# Designing a minibinder against CPS_3515

The target is the bacterial UPF0260 protein CPS_3515. Its site combines an acidic helical patch, neighbouring strands and loops bearing hydrophobic side chains. All structures and binding outcomes here come from computation, and none has been measured.

Target sequence: MIDKNTQENPFWQTKSLAEMTRPEWESLCDGCAKCCLNKFIDDEDTDDDSELLPTDHIKEGEHIFYSNIACHLLNEKSCQCSKYEQRTTLVPDCVRLTQENIDAVFFMPPSCTYRRLQEGRGMPSWHPLLHKGKKSAMHKAGMSVRGKIVKDNEVSIENFEDHIVIWPLNDID

Starting binder: QTLEERKAEFLRRYREALLKAAARRGGRVRRPLLPFYQEEGFYSELREEIQRELREIVREIRQ

Modelled complex:
């Protein structure tokens, strides 16, 4: 059976993230591209705001805010980087999650598979690994950036905070 | 261009933009958090330093 990992004891249930092979690690990425979104941290808690925006906490006293602004190298429909090999030259602030920087998983959105597994929240039911590698269930669940972003070369940096949105924080399963 | 030169240019551009953003918001601005793509470890080595510098820039702007 070619999908034995999904049938009996899939590797994401039996191995820690550090124990995974490179192919296993790479297969966990659902391709949602939410990690390519520009984000903000506010480490001052202003209790005077009449309505607190939904946030994800990194540490006590810090709040993360997601925007709908994505790297200009990202293809919105495929949710893939169009110039991957040139990325560090063109987008110097681009950071990729690896097994070596696993502690950074807390900067990933709540729905990121790496974050879910590190936090013991399991594989989400829409994940491509549970759908023969296809991303359609993820897109239908609204768990990717498809159809929801603007590119960072279409907005001046000083206006980025005008683009804060709540949908990246959704973690449906 | 060296890693230090690329870092300095990045911080210069962000400082300018943060000052403009703050001018629109009565001195308030949030700290940018770098996206999580790291290709060759370049930004993991500088990441904490860059994030520390951005925190200081925001502090200076907010006063």
């Amino acid at each position: 059976m070619i999908d034995k990992n999904t049938q009996e004891n899939p590797f994401w249930q039996t191995k820690s993230l550090a124990e995974m092979t490179r192919p296993e690690w790479e297969s966990l990425c659902d391709g949602c591209a939410k990690c390519c979104l520009n984000k903000f941290i506010d480490d001052e808690d202003t209790d005077d705001d009449s309505e607190l925006l939904p946030t994800d906490h990194i540490k006590e006293g810090e709040h993360i805010f997601y925007s709908n602004i994505a790297c200009h190298l990202l293809n919105e429909k495929s949710c893939q980087c169009s110039k991957y090999e040139q990325r560090t030259t063109l987008v110097p602030d681009c950071v990729r999650l690896t097994q070596e920087n696993i502690d950074a998983v807390f900067f990933m959105p709540p729905s990121c598979t790496y974050r879910r597994l590190q936090e013991g929240r399991g594989m989400p039911s829409w994940h491509p690994l549970l759908h023969k590698g296809k991303k359609s269930a993820m897109h239908k669940a609204g768990m990717s950036v498809r159809g929801k972003i603007v590119k960072d070369n279409e907005v001046s940096i000083e206006n980025f905070e005008d683009h804060i949105v709540i949908w990246p924080l959704n973690d449906i399963d | 261009q060296t890693l230090e030169e690329r870092k300095a240019e990045f911080l210069r551009r962000y400082r300018e933009a943060l000052l403009k953003a703050a001018a629109r918001r009565g001195g308030r601005v949030r700290r940018p958090l770098l996206p999580f793509y790291q290709e060759e470890g370049f930004y993991s080595e500088l990441r904490e330093e860059i994030q520390r510098e951005l925190r200081e820039i925001v502090r200076e702007i907010r006063q």

The binder has 63 residues, forming two helices joined by a long loop. Each round makes substitutions in the best binder so far, called the template. They come in pairs, so an outcome belongs to both together.

## Round 1: A21->M/Y37->F

If the template acquires A21->M/Y37->F, which way does binding move?

Prediction: Downward, most likely. In helix 1, A21 rests against the target's E158, where methionine needs more room. In the loop, Y37 contacts target C36, R87 and C94 and forms backbone hydrogen bonds with V95 and R96. Phenylalanine keeps the ring but lacks the hydroxyl. The variant has no reliable pose, so the cause is unclear.

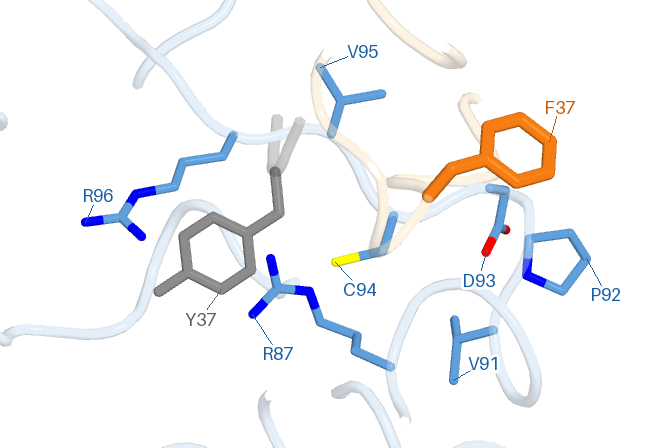
Y37->F overlaid on the template's pose near target R87, C94 and V95, with the old side chain gray, the new orange and target residues blue. The close-ups each come from a single predicted structure, whose polar contacts are dashed; only those that persist from model to model count as bonds in the text.

## Round 2: R30->N/Y37->E

Would R30->N/Y37->E change how the binder holds the target?

Prediction: Yes, it binds far more weakly. Loop residue R30 lies against target F40, F65 and I164 and forms salt bridges with D42 and E161. Asparagine has neither that reach nor that charge, while glutamate removes the ring at 37. No dependable pose emerges.

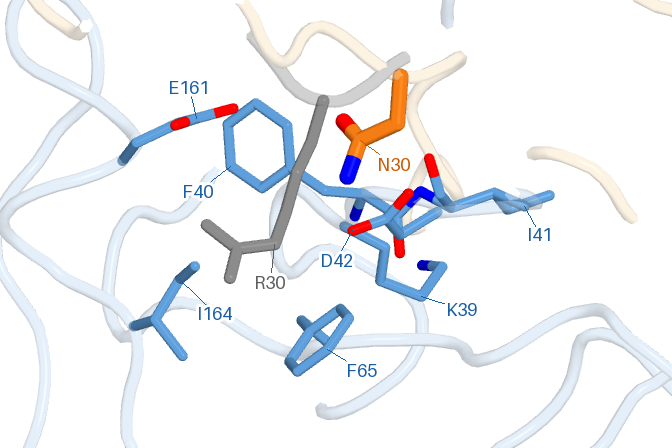
R30->N overlaid near target F40, D42, F65 and E161.

## Round 3: R31->D/P32->N

Does the R31->D/P32->N variant gain or lose affinity relative to the template?

Prediction: It loses a great deal. R31 pairs its backbone with the target's strand at I41 and forms a salt bridge with target E62, which aspartate would repel. P32 only grazes that strand but may stiffen the binder's loop. The variant's placement is uncertain.

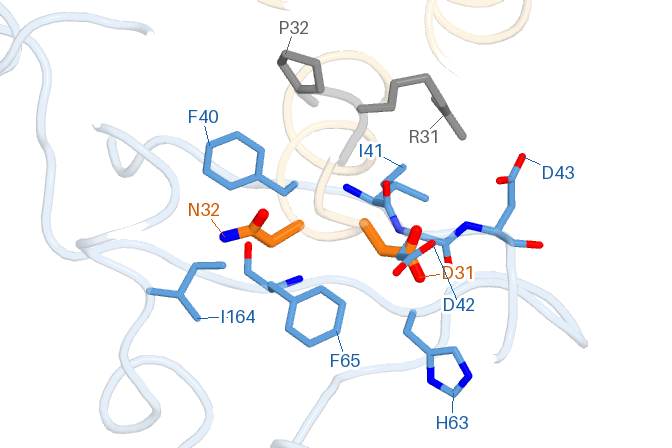
R31->D/P32->N overlaid near target F40, I41, D42 and D43.

## Round 4: A21->P/P35->K

Where does binding go with A21->P/P35->K?

Prediction: Sharply downward. Proline lacks a backbone amide hydrogen and probably distorts helix 1 beside target E158. P35 brushes target K39, D93 and V95, and lysine there would loosen the loop. No convincing pose is available to test either idea.

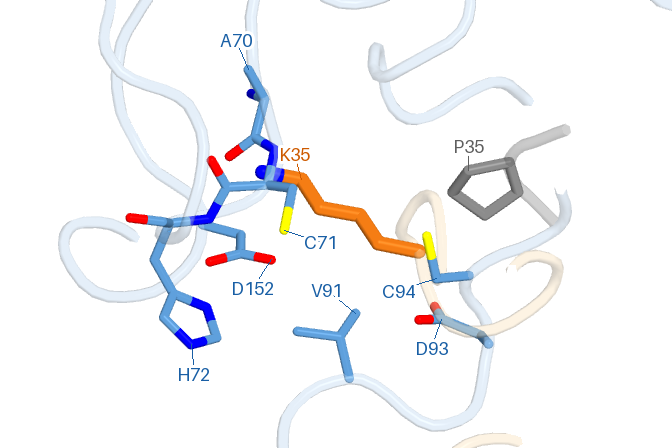
P35->K overlaid near target V91, D93 and C94.

## Round 5: Y14->W/L19->E

Would Y14->W/L19->E make the binder behave differently from the template?

Prediction: Yes, it binds more strongly. In helix 1, Y14 contacts target I157, and the larger tryptophan reaches F160 too, plausibly covering more hydrophobic surface. Position 19 makes no lasting contact either way, and binder P32 now settles against target F40. This variant becomes the template.

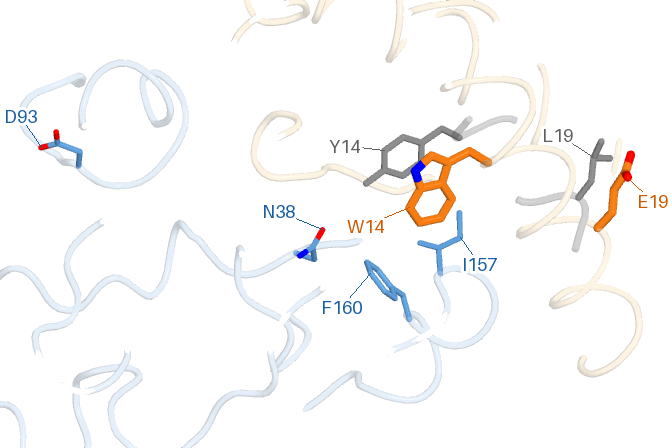
Y14->W/L19->E with target N38, D93, I157 and F160.

## Round 6: W14->Y/F36->Y

Does W14->Y/F36->Y raise or lower affinity?

Prediction: It lowers affinity. Restoring tyrosine at 14 keeps target I157 but gives up F160, consistent with a preference for the larger ring. In the loop, F36 has no stable partner in this template, and Y36 only skims target N38. The binder also shifts, which complicates the reading.

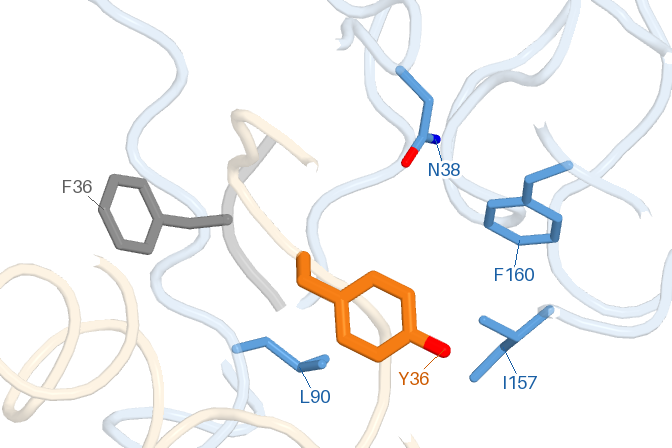
F36->Y with target N38, L90, I157 and F160.

## Round 7: R24->Y/R62->A

Suppose the template takes on R24->Y/R62->A: which way does binding move?

Prediction: Far downward. R24, in helix 1, hydrogen-bonds to the target's E158 backbone and forms a salt bridge with D162. R62, ending helix 2, pairs with target D42. Both replacements remove positive charge facing acidic groups, which may explain why no reliable pose forms.

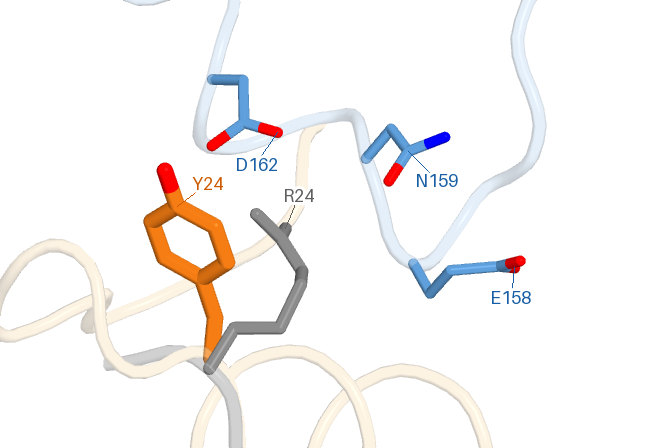
R24->Y overlaid near target E158, N159 and D162.

## Round 8: R31->L/R55->P

Would R31->L/R55->P alter binding?

Prediction: Yes, it becomes much weaker. R31 and R55 both form salt bridges with target D43, and R55 also reaches target E62. Leucine could still lie against target I41 but carries no charge, and proline probably kinks helix 2. The variant cannot be placed with confidence.

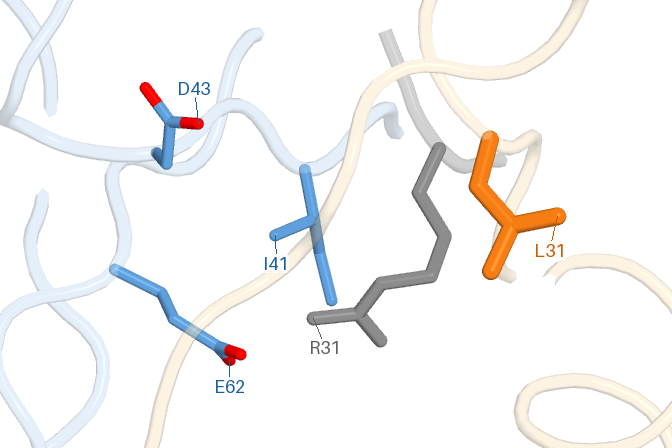
R31->L with target I41, D43 and E62.

## Round 9: R24->W/R28->H

Does the R24->W/R28->H variant gain or lose affinity?

Prediction: It loses heavily. Tryptophan keeps neither of R24's links to target E158 and D162, and the pose moves. Loop position 28 has no steady partner as arginine or histidine, so position 24 is the likelier cause.

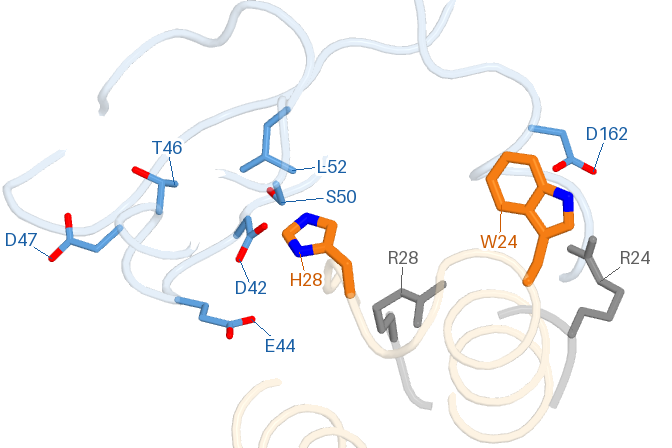
R24->W/R28->H with target D42, E44, T46 and D162.

## Round 10: K20->P/A21->L

In which direction does K20->P/A21->L push binding?

Prediction: Steeply downward. K20 lies against target E158, a contact that P20 loses while probably straining helix 1. Where A21 grazes E158, L21 meets target E161, and binder R25 stops packing there. New contacts from binder R6 to target T88 and P92, and from R28 to D48, do not compensate.

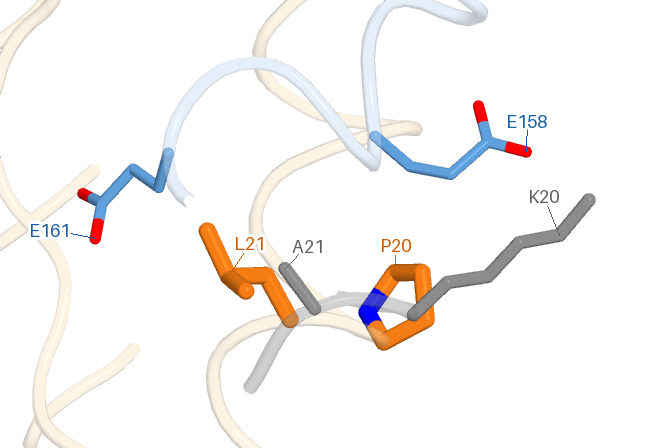
K20->P/A21->L with target E158 and E161.

## Round 11: R6->Y/R62->H

Would R6->Y/R62->H bind any differently from the template?

Prediction: Yes, more strongly. Early in helix 1, R6 has no lasting contact, whereas Y6 rests on target P92 and hydrogen-bonds to D93. A ring with a hydroxyl suits this mixed surface. In helix 2, H62 trades arginine's salt bridge with target D42 for a hydrogen bond to E44. The pose shifts, and both substitutions enter the template.

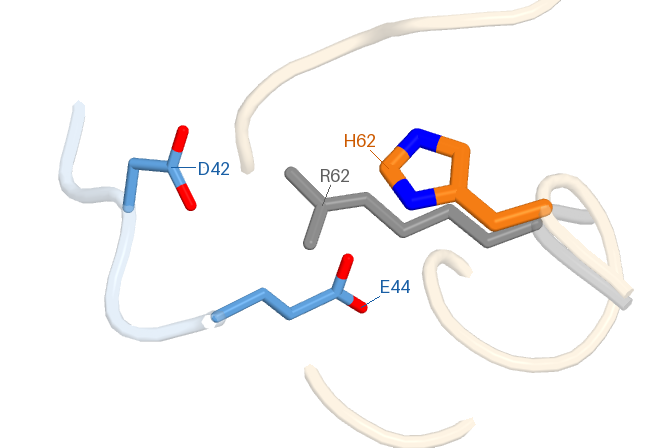
R62->H with target D42 and E44.

## Round 12: R28->M/R59->M

Is affinity gained or lost with R28->M/R59->M?

Prediction: It is gained. R28 in the loop and R59 in helix 2 only graze target E44, with R28 also brushing T46. M28 has no steady contact and M59 remains marginal, so local contacts do not explain the gain. Elsewhere, binder L3 now meets target L90 and Y6 meets L90 and V91, while R13 eases off I157. This hydrophobic packing may be the benefit. The variant becomes the template.

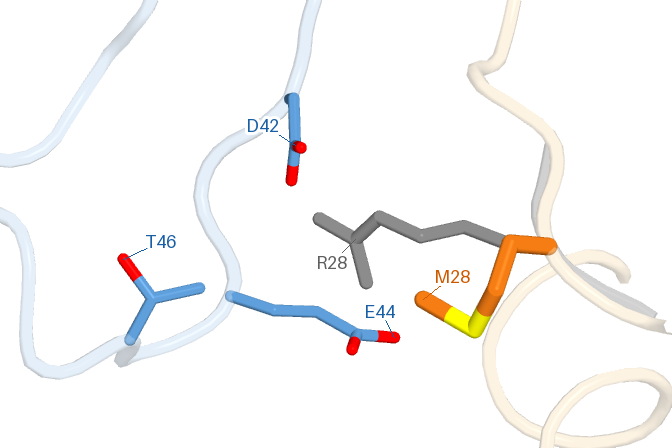
R28->M with target D42, E44 and T46.

## Round 13: A21->E/R24->E

If the template acquires A21->E/R24->E, where does binding go?

Prediction: Far downward. E21 presses a negative charge against target E161, and E24 loses arginine's bonds to E158, N159 and D162. Repulsion from this acidic patch is a likely cause. The binder shifts, regaining R13's contact with target I157 but pulling L3 and Y6 off the L90–V91 patch.

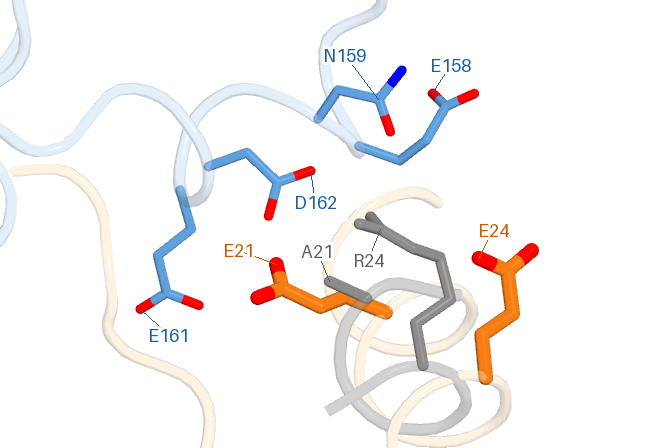
A21->E/R24->E with target E158, N159, E161 and D162.

## Round 14: R13->K/P35->E

Would R13->K/P35->E change the strength of binding?

Prediction: Yes, it drops greatly. Position 13 just brushes target I157 with either side chain. P35 rests on target D93, while E35 contacts V95 and forms a salt bridge with K39. Binder R31 also gains a bridge to target E62, but the pose shifts and L3 and Y6 lose their hydrophobic contacts. Proline may matter by shaping the loop.

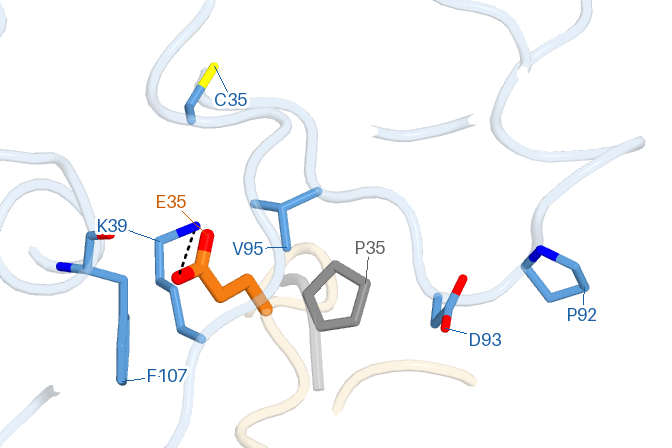
P35->E with target K39, D93 and V95.

## Round 15: R13->L/P32->G

Does R13->L/P32->G add to affinity or subtract from it?

Prediction: It subtracts a great deal. R13 only skims target I157, and P32 lightly touches K39, F40 and I41. Such slight contacts explain little, but glycine may loosen the loop between R31 and L33, which both pair with the target's strand. No trustworthy pose results.

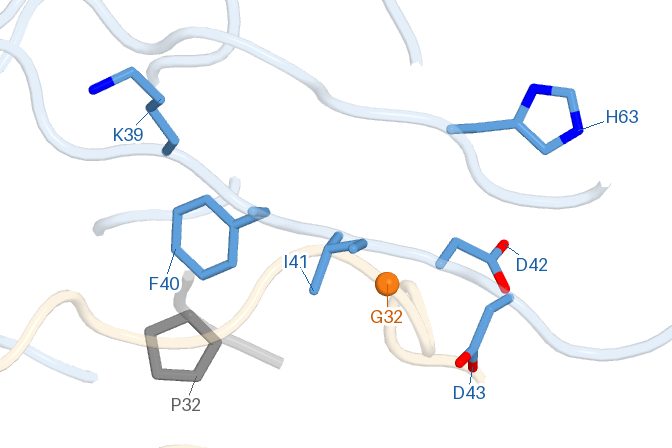
P32->G overlaid near target K39, F40 and I41.

## Round 16: R31->H/L46->W

Which way does binding move under R31->H/L46->W?

Prediction: Sharply downward. Histidine is shorter than R31 and mostly neutral, a poor substitute in the salt bridge with target D43. L46, in helix 2, grazes target V91, and tryptophan may be too bulky there. The variant's pose is unresolved.

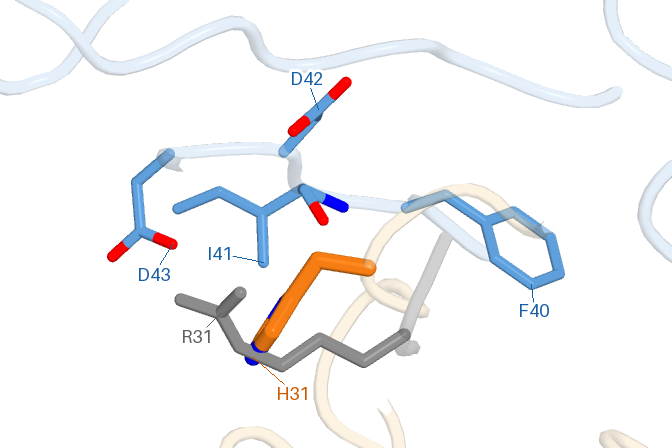
R31->H overlaid near target I41, D42 and D43.

## Round 17: Y6->V/R24->A

Would Y6->V/R24->A bind differently from the template?

Prediction: Yes, far more weakly. V6 loses tyrosine's contacts with target L90 and V91, and A24 loses arginine's with E158, N159 and D162. Both side chains seem too short. As the binder shifts, its L3 and P35 lose their packing, although R31 and R55 gain salt bridges with target E62.

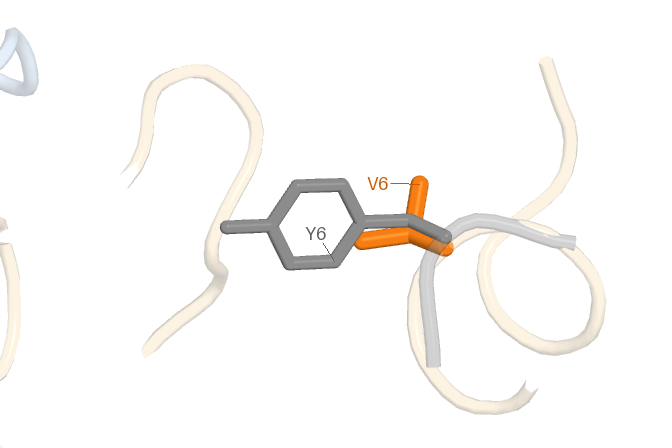
Y6->V with the old binder overlaid on the new pose, and no target residue near enough to draw.

## Round 18: K20->A/P32->S

Does the K20->A/P32->S variant gain or lose affinity?

Prediction: It loses much of it. Alanine lacks the length and charge that K20 brings to target E158. Serine, like asparagine and glycine, removes proline's constraint beside the target's strand. Again no reliable pose forms, suggesting that rigidity at 32 matters.

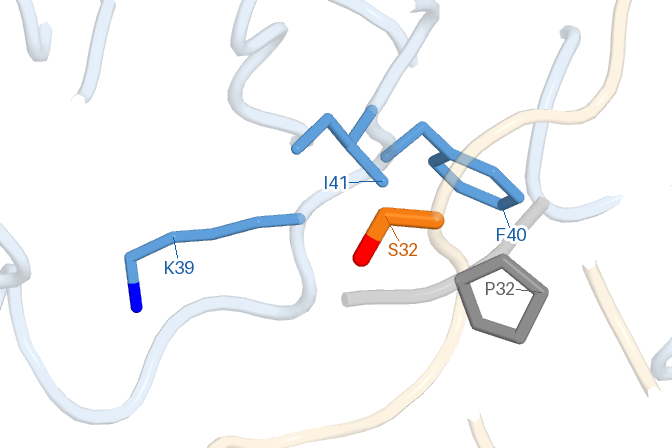
P32->S overlaid near target K39, F40 and I41.

## Round 19: A17->L/R31->K

Suppose the template receives A17->L/R31->K: where does binding go?

Prediction: Far downward. A17 sits against target I157 and E158, where leucine may crowd helix 1. Lysine keeps R31's charge but lacks its broad guanidinium group for pairing with target D43. Without a dependable pose, either could be responsible.

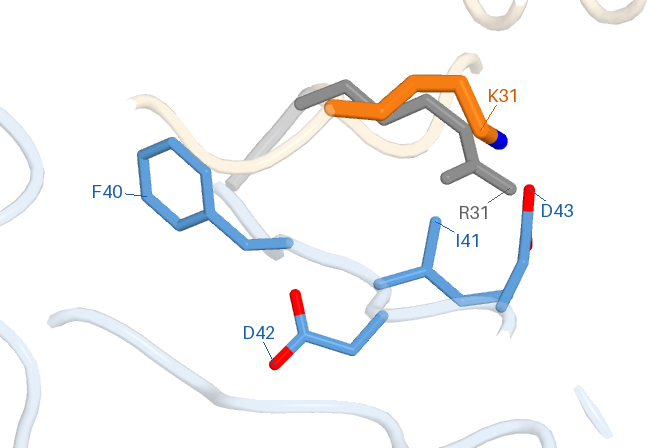
R31->K with target F40, I41, D42 and D43.

## The final design

The best design comes from round 12 and carries R6->Y/Y14->W/L19->E/R28->M/R59->M/R62->H. It is predicted to bind far better than the starting binder, with a confidently modelled interface.

Final binder: QTLEEYKAEFLRRWREALEKAAARRGGMVRRPLLPFYQEEGFYSELREEIQRELREIVMEIHQ

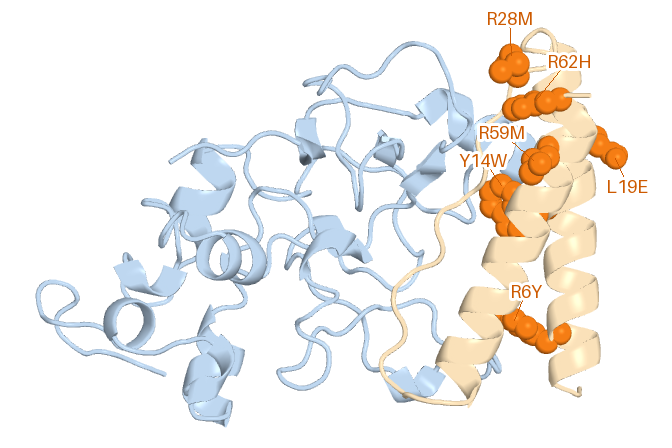
The final complex, with the target pale blue, the binder pale orange and side chains that differ from the start as orange spheres.

## What this target wants

The predictions favor hydrophobic and aromatic side chains along helix 1: L3 and Y6 on the target's L90–V91 patch, and W14 against its F40 and I157. Further along, they favor small residues at 17 and 21, with K20, R24 and R25 facing the target's acidic E158, E161 and D162.

In the binder's loop, they favor R30 across target F40, F65 and E161, and R31 reaching D43. The backbones of R31 and L33 pair with target I41 and K39, with prolines at 32 and 35 probably holding the shape. Aromatic F36 covers target V95, A104 and F107, and Y37 rests on P92. In helix 2, R55 and H62 supply polar partners for target D43 and E44.

The predictions disfavor prolines within the helices, acids facing the acidic patches, and replacing R24, R31 or the loop prolines. Since every substitution has a partner, these preferences remain inferences. New salt bridges appear to be a poor trade when the hydrophobic contacts of helix 1 are lost.